# Designing a minibinder against receptor-type tyrosine-protein phosphatase delta

The target is a fibronectin type-III domain of mouse receptor-type tyrosine-protein phosphatase delta.

Target sequence: APRDVQARMLSSTTILVQWKEPEEPNGQIQGYRVYYTMDPTQHVNNWMKHNVADSQITTIGNLVPQKTYSVKVLAFTSIGDGPLSSDIQVITQTGVP

Starting binder sequence: HMSPSERAFSRGVARQFLRELRRGKRPERLANGEVRFGNMTFLNERDFEMVRQLVRDFLAAQQ

This is the structural model for those sequences.
Amino acid sequence: APRDVQARMLSSTTILVQWKEPEEPNGQIQGYRVYYTMDPTQHVNNWMKHNVADSQITTIGNLVPQKTYSVKVLAFTSIGDGPLSSDIQVITQTGVP
Amino acid sequence: HMSPSERAFSRGVARQFLRELRRGKRPERLANGEVRFGNMTFLNERDFEMVRQLVRDFLAAQQ
Repeated sequence: APRDVQARMLSSTTILVQWKEPEEPNGQIQGYRVYYTMDPTQHVNNWMKHNVADSQITTIGNLVPQKTYSVKVLAFTSIGDGPLSSDIQVITQTGVP
Repeated sequence: HMSPSERAFSRGVARQFLRELRRGKRPERLANGEVRFGNMTFLNERDFEMVRQLVRDFLAAQQ
């Protein structure tokens, strides 16, 4: 799974997510899929998804302000999807204190 | 005044941003409106500029 997944609010509707490559990928990494949701009790299949190619930092926008989002990341290869990271939480607040 | 964890996060982003600049990378707008900058992919130019400002602010705070 991708390592050291971190996220911080960039604006009230946008978060910035960064991670490191998996230590032992199951093939040549083609890209990453970032999953995010306001309701982590849903199966991950129902989470919102954001694909990126050869990247380790991305932004996710069009979020609802003043909500807690859960975020997970996986790497995908030509063979298939790797394992999901641990989830993290980030809050979209209307201002930075 | 950033918390230690916020400072560490911003430092990581700034280090990667500056590394890509030193490698000669430049922001490129993709057909879908996203912006790619080295190993970073932004939803749009606005997000790229917000991160550039985050890096600029972090460097200014190092004094």

All structures and outcomes here are computed rather than measured, so real binding may differ.

## The first helix and the loop at position 39

Round 1 makes the binder mutation F9H in the first helix, where F9 lies against target Q6, A7, R8, L16 and Q18 and has a backbone hydrogen bond to Q18. The modelled interface deteriorates sharply. The variant cannot be placed reliably, which suggests that a smaller, polar ring covers this patch poorly.

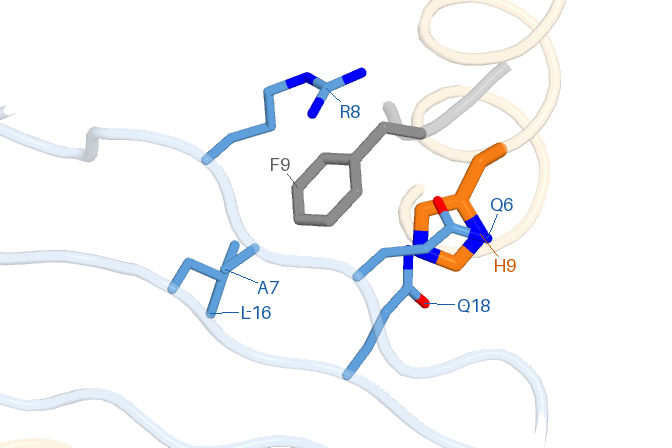
F9H overlaid on the earlier pose, with the old side chain gray, the new one orange and target Q6, A7, R8, L16 and Q18 blue. Only one of the repeated predictions is pictured each time, with dashes for its possible hydrogen bonds; the text counts only contacts that most of the models share.

Round 2 tries N39K, at a loop residue whose backbone pairs with target Q56 and I57. The mutation is predicted to improve binding, and this design becomes the template for further mutations. K39 keeps the Q56 pairing and forms salt bridges with target E21 and D54, so charge complementarity is the likely gain.

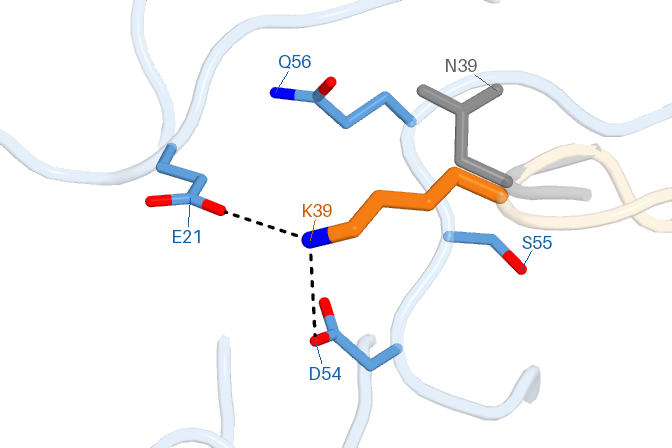
N39K beside target E21, D54, S55 and Q56.

Round 3 combines S5N, E6Q and D47N. S5 hydrogen bonds to target R8, E6 grazes it, and D47 rests on and hydrogen bonds to target T59. The predicted effect is neutral, and the template stays. N5 loses the bond, Q6 remains marginal and N47 preserves the T59 contacts, so neither the S5 bond nor these negative charges appear essential.

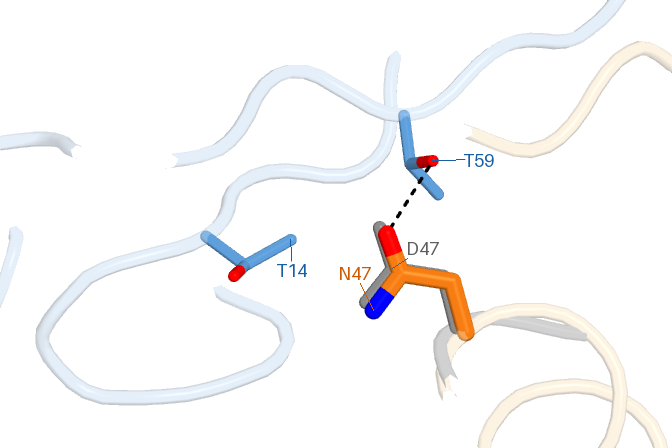
D47N near target T14 and T59.

Round 4 tests E6M, replacing the glutamate that skims target R8. Predicted binding is essentially unchanged, and the mutation is not kept. Methionine does lie against R8, but that contact seems to add little.

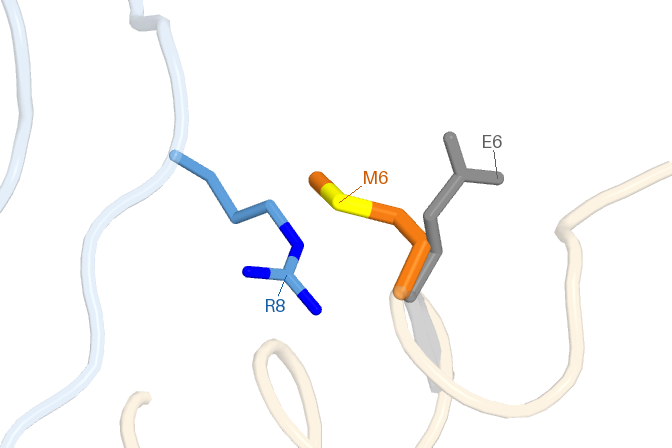
E6M next to target R8.

## The paired strand and the flanking helices

Round 5 brings together E6K, Q16V and D47S, at residues that respectively graze target R8, touch I57 and hydrogen bond to T59. The result is a better predicted binder and becomes the template. K6 leans on R8, while V16 and S47 maintain the old contacts with less bulk. Binder R19 gains a hydrogen bond to target Q56 as binder S5 loses its bond to R8. No single mutation can be credited.

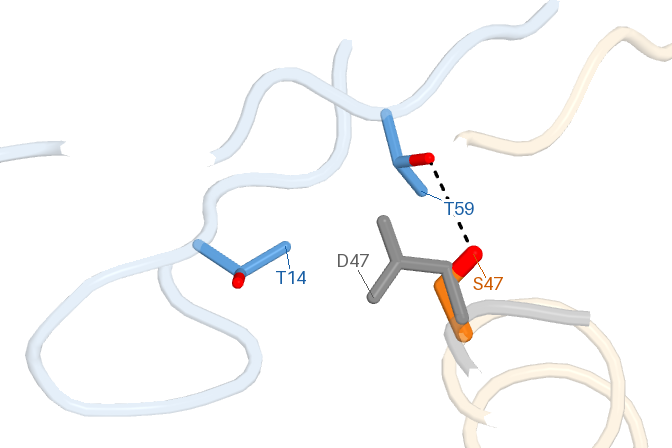
D47S with target T14 and T59.

Round 6 introduces T41S, L43N, E49L and L54M. The T41 backbone bonds to the target strand from I57 to T59, while its side chain touches V52 and bonds to S55. The L43 backbone bonds to target T59, E49 has no lasting contact, and L54 only brushes target L10 and L16.

The modelled interface improves, and all four mutations enter the template. S41 keeps the strand pairing without the side-chain contacts, N43 adds a hydrogen bond to T59, M54 settles on L16, and L49 stays out of the interface. Binder V13 leaves L16, and binder S47 loses its T59 bond. The new N43 and M54 contacts plausibly outweigh these losses, though neither is tested alone.

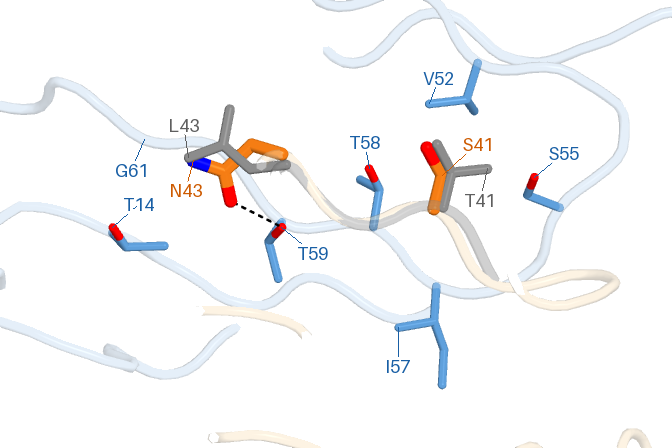
T41S and L43N along target V52, S55, I57, T58 and T59.

Round 7 makes V13I, K39R and M50I. V13 touches target I57 and M50 touches target L10, while K39 now has its salt bridge with D54 alone. The predicted effect is negative. I13 also reaches target L16 and Q18, and I50 retains L10, but R39 lacks the salt bridge. That loss may contribute, although either isoleucine could share the blame.

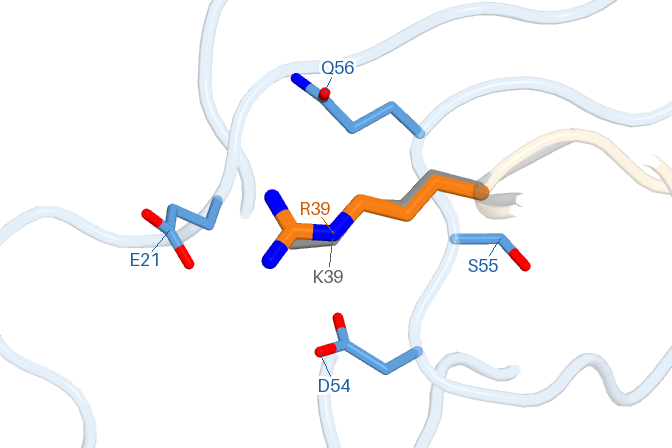
K39R near target E21, D54, S55 and Q56.

Round 8 tests S47N in the second helix, where the serine sits against target T59. This is predicted to impair binding. N47 contacts target L10 instead, and binder N43 gains a bond to the backbone of target G61. The larger side chain probably fits less comfortably beside T59.

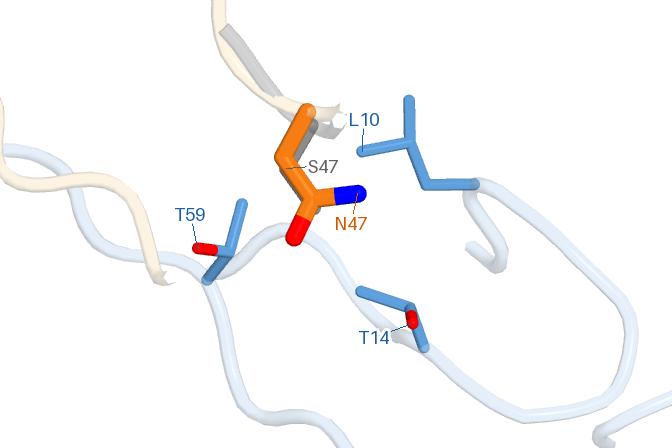
S47N among target L10, T14 and T59.

Round 9 applies M50F to a residue resting on target L10. The modelled interface deteriorates. F50 hardly reaches L10, and binder V51 loses its contact there too. A rigid ring may be unable to wrap around the leucine as methionine does.

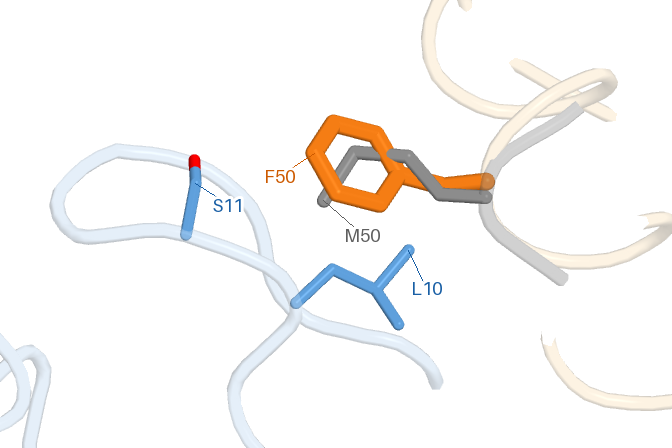
M50F beside target L10 and S11.

## The charged edges and their neighbours

Round 10 combines K6R, R15A and K39F. K6 lies on target R8, R15 is near the similarly charged target K20, and K39 pairs with target D54. The variant is a poorer predicted binder. A15 removes the like-charge approach to K20, but R6 creates one at R8, and F39 touches D54 without a salt bridge. A worse overall charge match is a reasonable explanation.

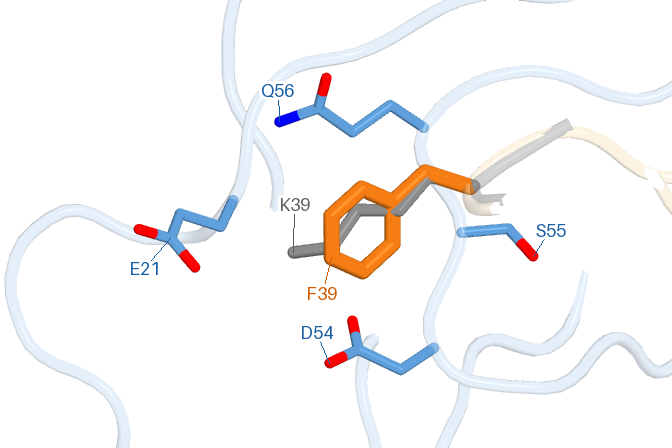
K39F with target E21, D54, S55 and Q56.

Round 11 makes K6E, K39R, N43H and S47H. K6 and K39 meet target R8 and D54, while N43 bonds to target T59 and S47 rests on it. The set is predicted to destabilize the complex greatly. Yet E6 forms a salt bridge with R8, R39 pairs with target E21 and D54, and H47 bonds to target T14 and T59. The contacts do not readily explain the result, though the side-chain bond lost at 43 or bulk at 47 may matter.

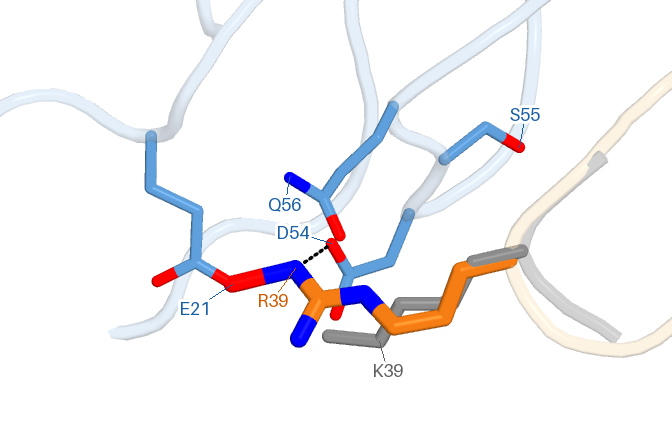
K39R beside target E21, D54, S55 and Q56.

Round 12 tries F9H, K39R and S47T, at residues that respectively cover the target patch around L16, pair with D54 and touch T59. The predicted effect is strongly negative. No dependable binding mode emerges. F9H did the same alone and is the likeliest cause, so little is learned about the other mutations.

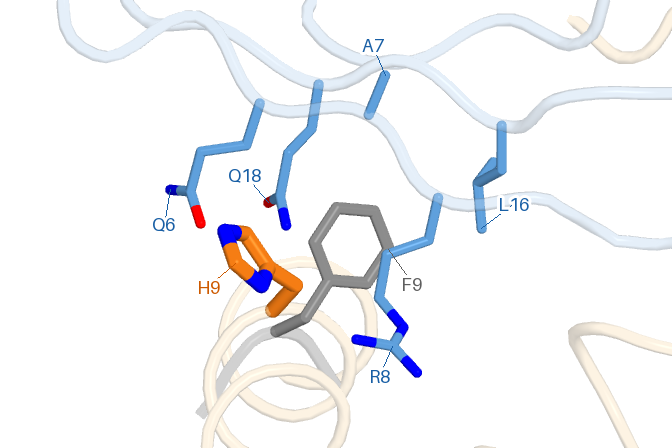
F9H overlaid on the template pose, with target Q6, A7, R8, L16 and Q18.

Round 13 introduces R19L, K39E, N43T and M50R. R19 and N43 hydrogen bond to target Q56 and T59, K39 pairs with target D54, and M50 covers target L10. The modelled interface deteriorates markedly. The side-chain bonds at 19 and 43 vanish, E39 brings negative charge close to D54, and R50 sets a charged residue against L10. Any of these could contribute.

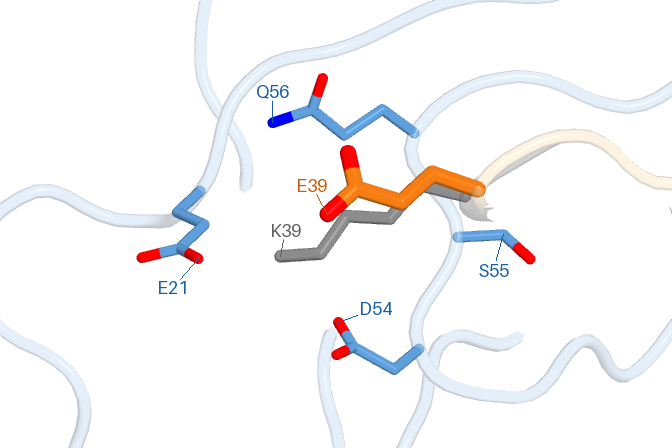
K39E near target E21, D54, S55 and Q56.

## The second helix against target L10, L16 and T59

Round 14 tests S47L, replacing the serine against target T59. The variant is a poorer predicted binder. L47 touches both T14 and T59 on the target, and binder V13 regains target L16, so added contact is no guarantee of a gain. As with asparagine, the position seems to prefer something smaller.

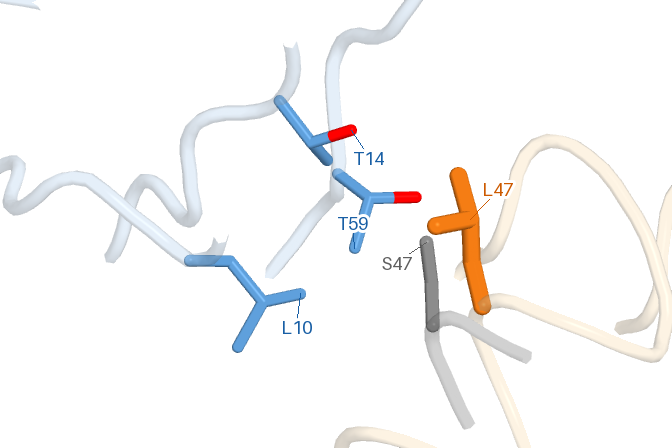
S47L among target L10, T14 and T59.

Round 15 makes V51H, where the valine nestles against target L10 and L16. This is predicted to impair binding severely. The binder no longer has a trustworthy placement, probably because a larger, polar ring is ill suited to a close fit against the leucines.

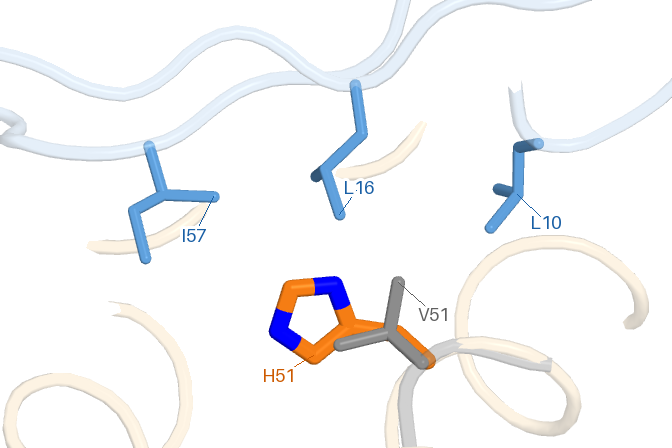
V51H overlaid on the template pose, with target L10, L16 and I57.

Round 16 combines F42L, S47P and M50G. F42 skims target T59, S47 sits against it, and M50 covers target L10. The predicted effect is large and negative. The pose is too uncertain to read contacts from. Proline and glycine both tend to weaken helices, so disruption of the second helix is plausible.

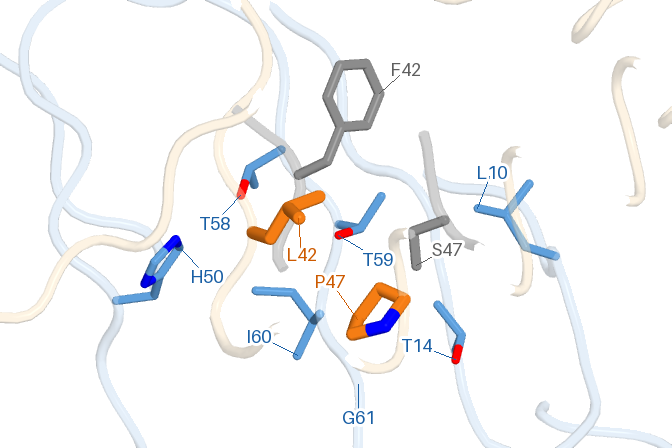
S47P and F42L near target L10, T14 and T58 through G61.

## The strand and the face of the first helix

Round 17 makes K6E, S41T and N43L. K6 touches target R8, S41 pairs with the target strand, and N43 bonds to target T59. Together they are predicted to destabilize the complex. T41 recovers target V52 and S55, but E6 loses R8 and L43 can bond to T59 only through its backbone. This hints that K6, N43 or both are useful.

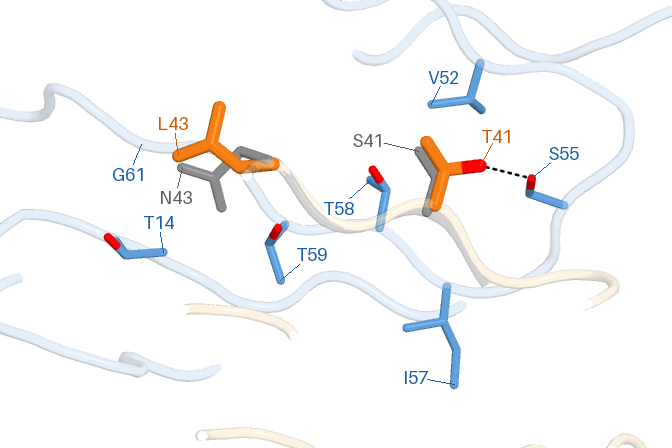
S41T and N43L along target V52, S55, I57, T58 and T59.

Round 18 tries V16R, K39N, S41T and S47D, at residues that respectively meet target I57, D54, the strand backbone and T59. The design is a far poorer predicted binder. R16 adds hydrogen bonds to target Q18 and the backbone of W19 and Q56, T41 bonds to S55, and D47 to T59. However, the D54 salt bridge and the side-chain bonds from binder R19 and N43 disappear, which may outweigh the gains.

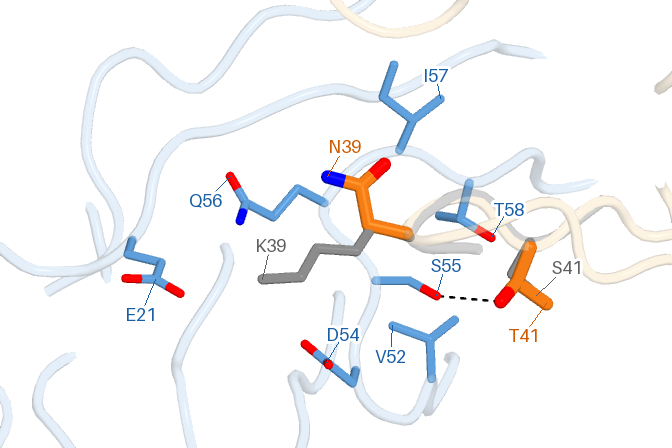
S41T and K39N beside target E21, V52 and D54 through T58.

Round 19 tests F9M, replacing the ring that spans target Q6, A7, R8, L16 and Q18. The modelled interface deteriorates. M9 covers most of the patch and reaches target V17, but loses Q18, which bonds to the binder's G12 backbone instead. Methionine costs less than histidine, suggesting that both hydrophobicity and the ring's broad shape matter.

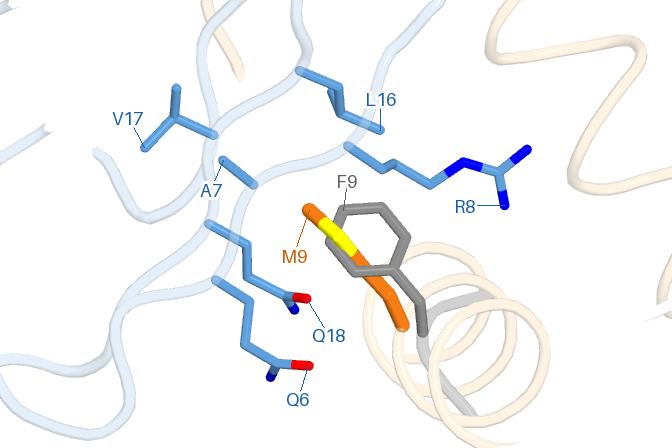
F9M against target Q6, A7, R8, L16, V17 and Q18.

## The whole interface

The best design is the template from round 6, carrying E6K, Q16V, N39K, T41S, L43N, D47S, E49L and L54M. It is a far better predicted binder than the start, and its interface is modelled with confidence.

Final binder sequence: HMSPSKRAFSRGVARVFLRELRRGKRPERLANGEVRFGKMSFNNERSFLMVRQMVRDFLAAQQ

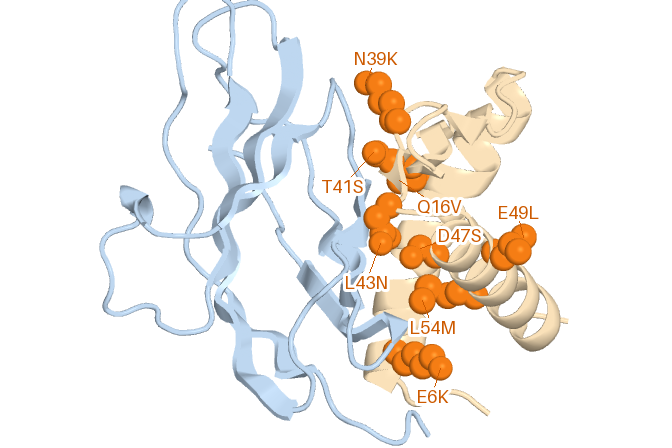
The final complex, with the target pale blue, the binder pale orange and side chains that differ from the start as orange spheres.

The predictions favor a binder that pairs its backbone, at positions 39, 41 and 43, with target Q56 to T59 and covers the neighbouring surface with nonpolar side chains. Single mutations support phenylalanine at 9 over the target patch around L16, valine at 51 against L10 and L16, and methionine at 50 on L10. Binder V13, V16 and M40 cover target I57, and binder M54 adds to the packing on L16.

Among the polar positions, the predictions favor lysine at 39, facing target D54, and a small residue such as serine at 47. Binder N43 bonding to target T59, R19 bonding to Q56 and K6 lying on R8 are reasonable to retain, though their support comes only from combined mutations. The changes to avoid are histidine at 9 or 51, an aromatic ring at 50 and extra bulk at 47, and probably also an acid at 39 or helix-breaking residues in the second helix.